# A nanobody against a putative viral transcriptional repressor

The starting design was a nanobody that set all three CDR loops against a putative transcriptional repressor from a viral metagenome, possibly a single domain of that protein.

Target: MDLNAVKKGRRKVKVGDAPTKRQLHVLQYIWRRCEQGWPPTLAEIGTSCYPSAKEESSRQSARHCVYWLEKKGLLQRSPRIARGLKLTARGLAACQKEIT

Starting nanobody: QVQLVESGGGLVQPGGSLRLSCAASRSISGILYIGWYRQAPGKERESVASHVSGYSPRYADSVKGRFTISRDNAKNTVYLQMNSLKPEDTAVYYCTTLRTSYGWLSWGQGTQVTVSS

A model of the two together, with the target as the first chain:
């Protein structure tokens, strides 16, 4: 895939990179919420996807995960809009592979 | 903002075929996601077929090889071809879309499909 990135040691995250297992789980949760009518907030992602963490820590973990999903081109964020998370085509396609 | 109207449902014998149509009130060429769901009495609504723009269609295991999603952008219509129908396929079928300007699905009213001898 990207052999030049390996030559430089630490690999940069980029658009096209696959999500980690945790990131895919979060992405699937966002999709399930869209099926039910509303994208989730970061707090809701934290509660659902990081249930063992304390509330503040879980929301921070959700924010960090969403940041990397956006960097990988799987998610977009409209920061001035309530419930402004949107799946990209790549993010949606990733979710569809795991539904069956 | 988009309105969806499903049609083509009805009563059919096992082994028969039906073609469902989903007419959209706006152009579907810019729609990110198109899906077909169904809901049988007493069951949760389930995804049957989906198409994400730029990707291959996906199908539930229970309908693979029998159902085909397609679209006609000129007619603003999405189709679900259903072959080799079984009584288990009896349900209300819904068309849904996800527009790029919203994070929510738009849903049609549904069309009843009944497979019975």
């Amino acid at each position: 895939m990207d052999l030049n990135a390996v030559k430089k040691g630490r690999r940069k995250v980029k658009v096209g990179d696959a999500p980690t297992k945790r990131q895919l789980h979060v992405l699937q949760y966002i999709w399930r919420r869209c099926e039910q009518g509303w994208p989730p907030t970061l707090a809701e992602i934290g509660t659902s996807c990081y249930p063992s963490a304390k509330e503040e820590s879980s929301r921070q973990s959700a924010r960090h995960c969403v940041y990397w999903l956006e960097k990988k081109g799987l998610l977009q964020r409209s920061p001035r809009i309530a419930r402004g998370l949107k799946l990209t085509a790549r993010g949606l396609a990733a979710c569809q592979k795991e539904i069956t | 903002q988009v309105q969806l109207v499903e049609s083509g449902g009805g009563l059919v014998q096992p082994g028969g075929s039906l073609r469902l149509s989903c007419a959209a009130s706006r152009s579907i060429s810019g729609i990110l996601y198109i899906g077909w769901y169904r809901q049988a009495p007493g069951k949760e609504r389930e995804s049957v077929a989906s198409h994400v723009s730029g990707y291959s269609p996906r199908y539930a295991d229970s309908v693979k090889g029998r159902f085909t999603i397609s679209r006609d952008n000129a007619k603003n219509t999405v189709y679900l071809q259903m072959n080799s129908l079984k009584p288990e396929d009896t349900a209300v079928y819904y068309c849904t879309t996800l527009r790029t300007s919203y994070g929510w699905l738009s849903w049609g009213q549904g069309t009843q499909v009944t497979v019975s001898s």

Numbering is sequential along each chain, with no antibody scheme. All structures and binding effects here are model predictions, and experiments might show something different.

In CDR1, L32 rested on target A89 and L92, and Y33 on target W31. CDR2 lay along the target helix containing A89: V52 and Y55 packed against it, S50 hydrogen-bonded to its Q96, and R58 reached K97 just beyond. In CDR3, L98 met target L92, W104 covered target G37 and P39, and L105 touched target W31, C34 and E35. Framework Y37 also hydrogen-bonded to E35.

Each candidate was built from, and compared with, the best design so far, called the parent sequence. Mutations always refer to the nanobody.

## Y102V

With Y102V, predicted binding was stronger. The CDR3 tyrosine had made no steady contact, and valine only grazed target K86. However, binder L105 gained a backbone-to-backbone hydrogen bond with target C34, so removing the ring may have helped the loop settle. This became the parent sequence.

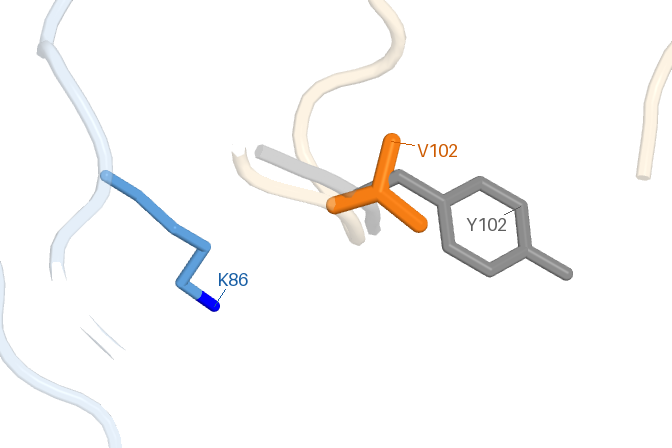
Y102V beside target K86, with the old side chain gray, the new one orange and target residues blue. Each close-up shows one of several predicted models, with close polar atoms joined by dashes; the text goes by what most predictions agree on, which may be fewer bonds.

## Y55E/R58Q

Y55E/R58Q ranked far worse, and no reliable pose emerged. Y55 had covered target A89 and A93, while R58 had packed on target Q96 and K97 and hydrogen-bonded to the Q96 backbone. Glutamate is a poor partner for alanine methyl groups, and glutamine has less reach than arginine, so either could have contributed.

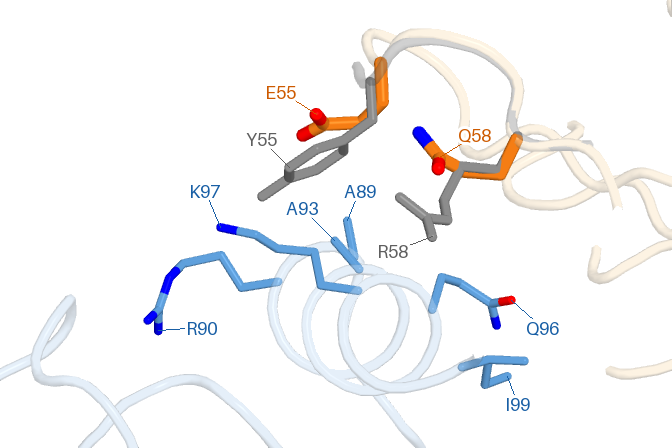
Y55E/R58Q laid onto the parent pose, near target A89, A93, Q96 and K97.

## L32Y/Y33E/T100S/S101R

The calculation strongly disfavored L32Y/Y33E/T100S/S101R, leaving its placement uncertain. T100 and S101 had merely brushed target K86. The likelier trouble lay in CDR1, where a larger ring replaced the leucine on target A89 and L92, and a charge replaced the ring on target W31.

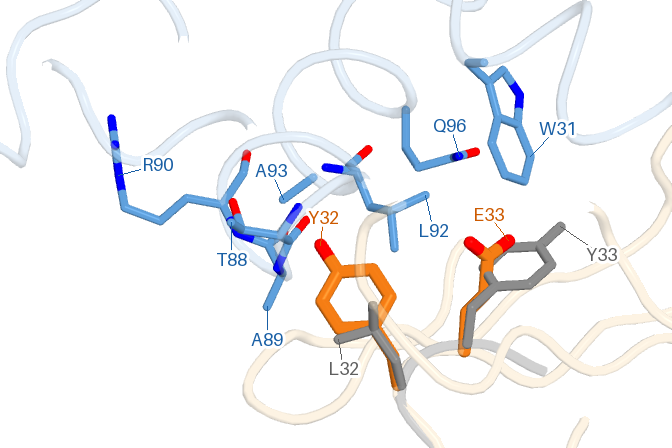
L32Y and Y33E laid onto the parent pose, near target W31, A89 and L92.

## Y55V/T100D/V102D/L105Y

Y55V/T100D/V102D/L105Y was expected to be a much weaker binder and had no dependable pose. It shortened the side chain covering target A89 and A93 and enlarged the one against target W31 and E35. Aspartates near target K86 might seem complementary, but any benefit failed to rescue the combination.

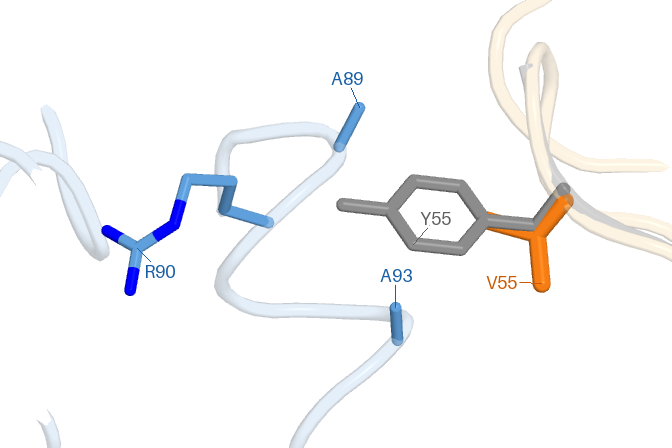
Y55V laid onto the parent pose, beside target A89, R90 and A93.

## G103K

G103K alone was far inferior by the score, and the model could not place it confidently. The glycine had lightly touched target C34, P39, L85 and K86. A side chain may not fit there, or the loop may need backbone angles that glycine adopts most easily.

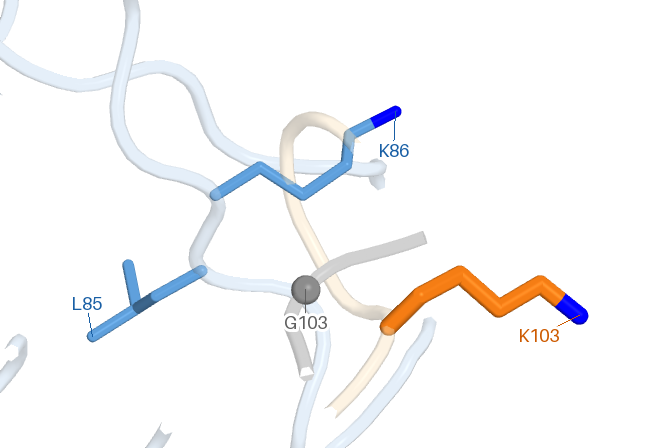
G103K laid onto the parent pose, beside target L85 and K86.

## R58L/V102E/G103D/L105Y

Predicted binding was much weaker for R58L/V102E/G103D/L105Y, with no trustworthy pose. Leucine could not reproduce the hydrogen bond from R58 to the target Q96 backbone, and tyrosine added bulk near target W31. Losing G103, this time to an acid, may have been damaging enough by itself.

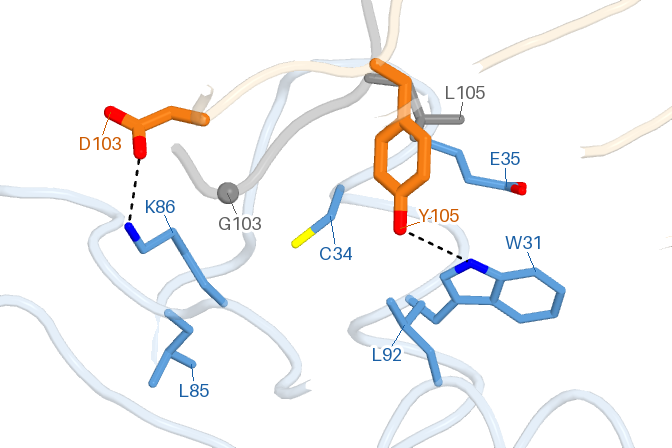
L105Y and G103D near target W31, C34, E35, L85 and K86.

## S53R/W104Y

S53R/W104Y was favored by the calculation. Arginine, like serine, only skimmed target A89, and tyrosine kept the packing on target G37 and P39, a surface suited to a flat ring. Elsewhere, binder L98 and L105 gained packing on target C34, and R58 added a hydrogen bond to the target K97 backbone. The interface appeared to tighten, though neither mutation could be credited separately. Both entered the parent sequence.

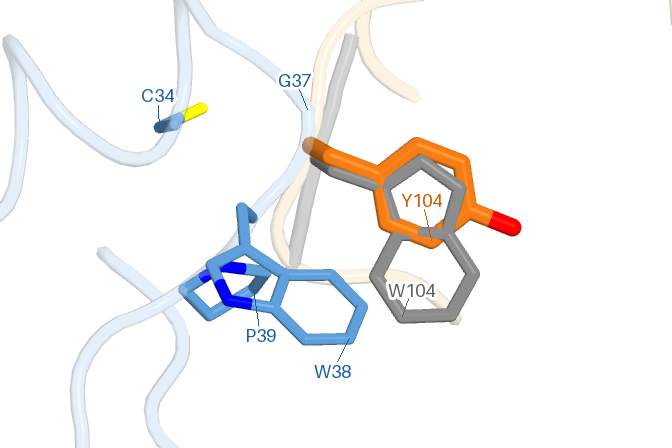
W104Y beside target C34, G37, W38 and P39.

## Y33M/S50N/G103E/Y104I

Y33M/S50N/G103E/Y104I ranked far worse and yielded no convincing pose. It removed the rings resting on target W31 and P39, lengthened the hydrogen-bond partner of target Q96, and replaced G103. Their separate costs could not be distinguished.

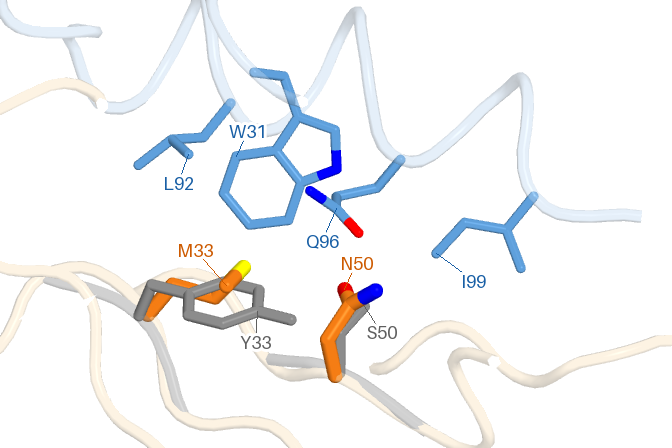
Y33M and S50N laid onto the parent pose, near target W31, L92 and Q96.

## V52G

V52G made predicted binding much weaker, and the pose became uncertain. Valine had packed against target A89 and L92. Glycine probably left that hydrophobic patch uncovered and may also have loosened CDR2.

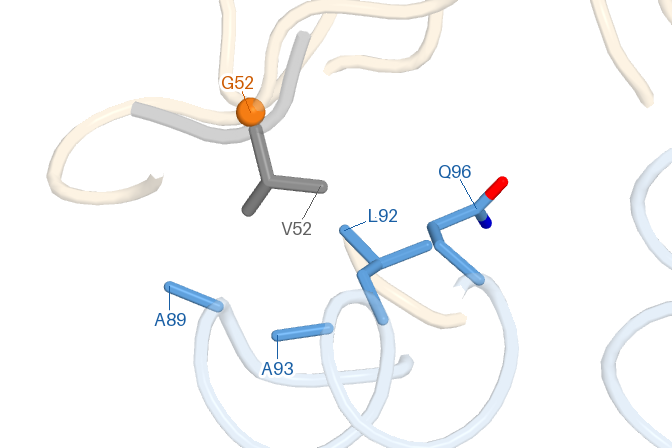
V52G laid onto the parent pose, beside target A89, L92, A93 and Q96.

## Y33T/S50K/T100N/G103N

By the score, Y33T/S50K/T100N/G103N was far inferior, with no credible placement. Threonine offered target W31 less surface than a ring, and lysine was much longer than the serine bonded to target Q96. Even an uncharged replacement for G103 could have added to the damage.

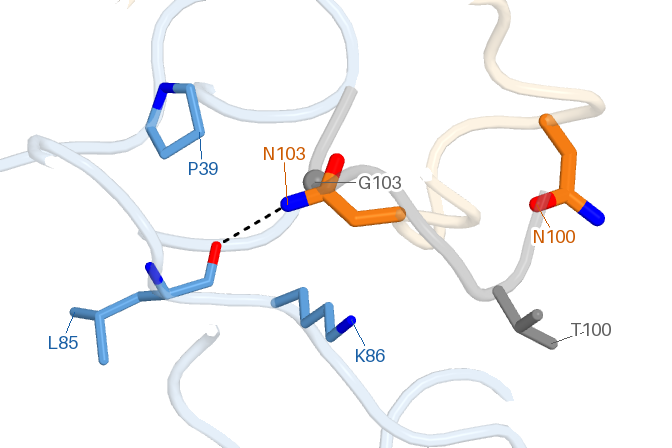
G103N and T100N near target P39, L85 and K86.

## Y55F/R58Y

Y55F/R58Y was strongly disfavored by the calculation. Phenylalanine preserved the tyrosine's packing on target A89, R90 and A93. Y58 still touched target Q96, but lost K97 and the hydrogen bonds to both backbones. Binder L98 and L105 also lost their packing on target C34. These changes pointed toward R58Y, although it was not tested alone.

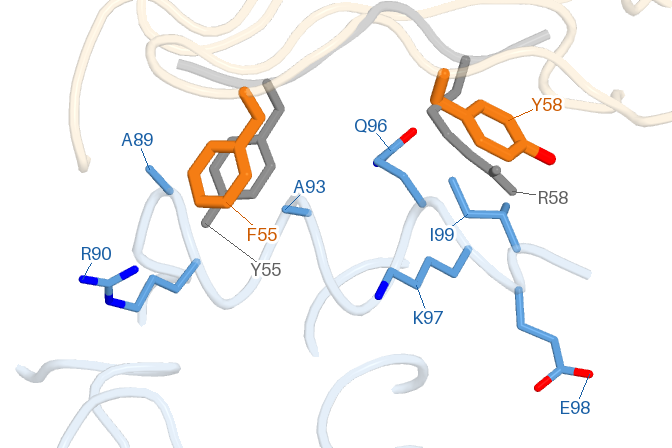
Y55F/R58Y beside target A89, R90, A93, Q96 and K97.

## R53P

R53P ranked worse. Proline gave up a faint contact with target A89, and neighboring V52 lost its packing on target L92, although binder L32 gained target T88. Proline's constrained backbone may have shifted CDR2.

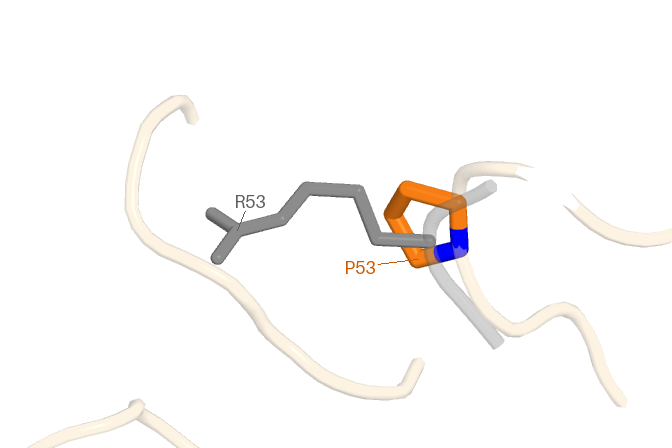
R53P, with no target residue close enough to be drawn.

## S50Y/V52Q/Y104M/L105W

S50Y/V52Q/Y104M/L105W was expected to bind far more weakly and lacked a reliable pose. Large rings replaced the serine at target Q96 and the leucine at target W31, C34 and E35, possibly crowding both sites. The candidate also put a polar group by target L92 and removed the ring over target P39.

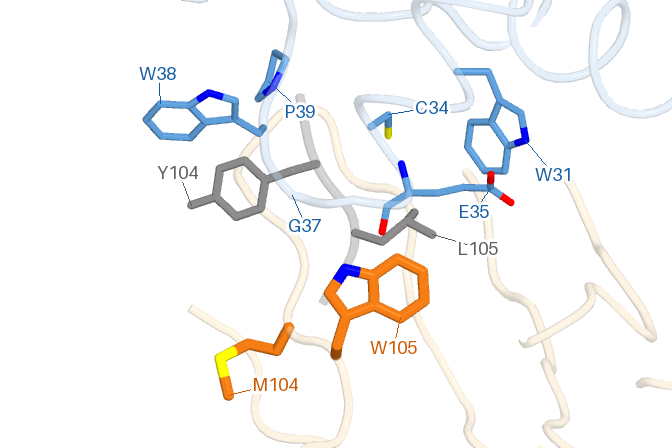
L105W and Y104M laid onto the parent pose, near target W31, C34, E35 and P39.

## L32I

L32I left predicted binding about the same. Isoleucine kept target L92 but lost A89, suggesting some latitude in hydrophobic shape here. The parent sequence retained leucine.

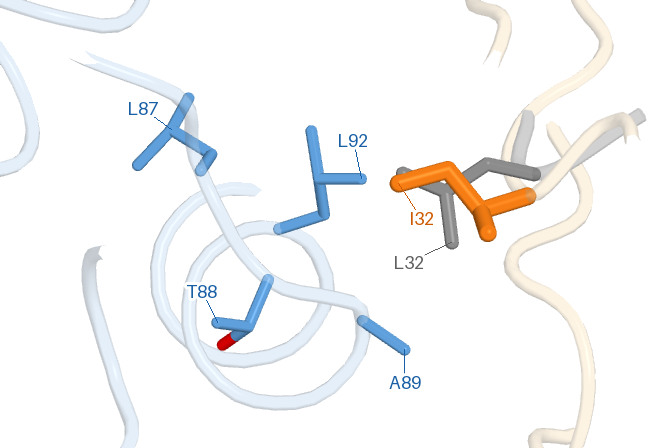
L32I beside target L87, T88, A89 and L92.

## L32P/Y33G/R58Q/L98A

L32P/Y33G/R58Q/L98A ranked far worse and adopted a different pose. Positions 32, 33 and 98 had packed on target W31, C34, A89 and L92, but now made no steady contact. Q58 lay on target W38, in place of Q96 and K97. Stripping away so much hydrophobic surface probably unseated the nanobody.

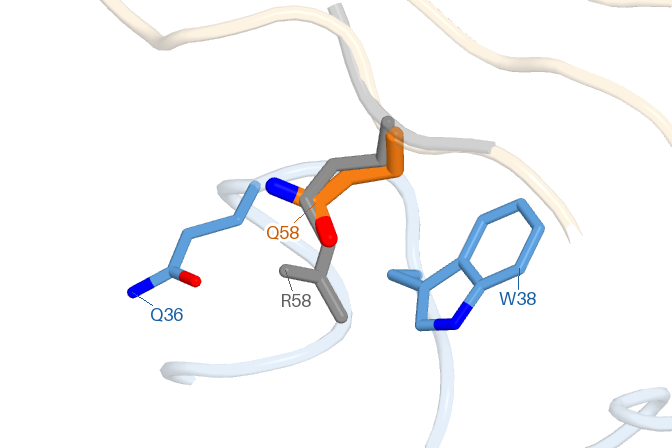
R58Q near target Q36 and W38, with the old binder laid onto the new pose.

## Y33F/I34L/T100S/V102Q

Y33F/I34L/T100S/V102Q was superior by the score and became the parent sequence. F33 kept target W31 and added L92, a nonpolar setting suited to a ring without a hydroxyl. Position 34 still made no steady contact, and positions 100 and 102 still grazed target K86. Binder Y104 gained target C34, while R58 lost its hydrogen bond to the target K97 backbone. Better packing may explain the gain, but no mutation was isolated.

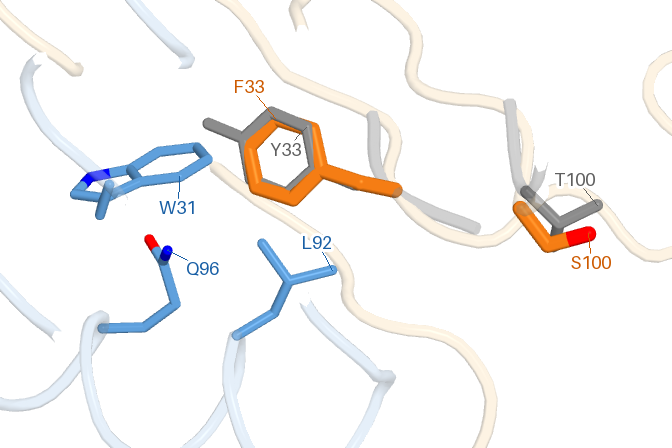
Y33F and T100S, with target W31, L92 and Q96.

## The resulting design

That candidate was the best overall and ranked far better than the start, with a confidently predicted interface. It carried Y33F/I34L/S53R/T100S/Y102Q/W104Y.

Final nanobody: QVQLVESGGGLVQPGGSLRLSCAASRSISGILFLGWYRQAPGKERESVASHVRGYSPRYADSVKGRFTISRDNAKNTVYLQMNSLKPEDTAVYYCTTLRSSQGYLSWGQGTQVTVSS

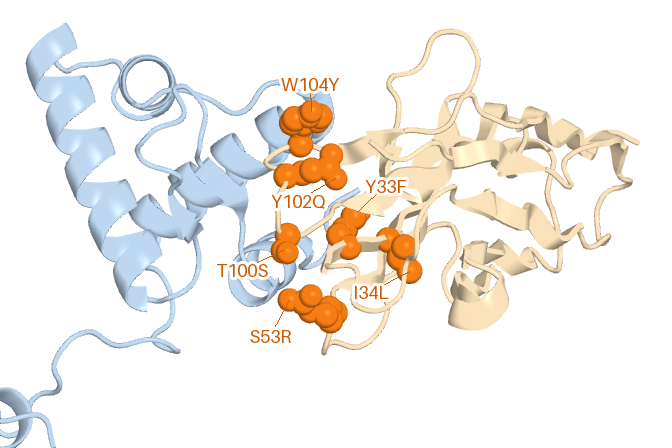
The final complex, with the target pale blue, the binder pale orange and side chains that differ from the start as orange spheres.

## What this target wants

The predictions favor hydrophobic cover for target W31, C34, A89 and L92, supplied by binder L32 (or isoleucine), F33, V52, L98 and L105. They also favor rings at binder position 55, over target A89 and A93, and at 104, over target G37 and P39.

Polar contacts complete the modelled interface. Binder S50 bonds to target Q96, R58 lies along target Q96 and K97, Y37 and W107 bond to target E35, and the L105 backbone pairs with that of target C34. Binder positions 53, 100 and 102 barely contact the target and accepted some variation.

The clearest things to avoid, by these predictions, are lysine in place of G103, glycine in place of V52 and, less severely, proline at 53. Every candidate that replaced G103, S50, Y55, R58 or L105, or removed the ring at 33 or 104, also ranked far worse, although most of that evidence came from combined mutations.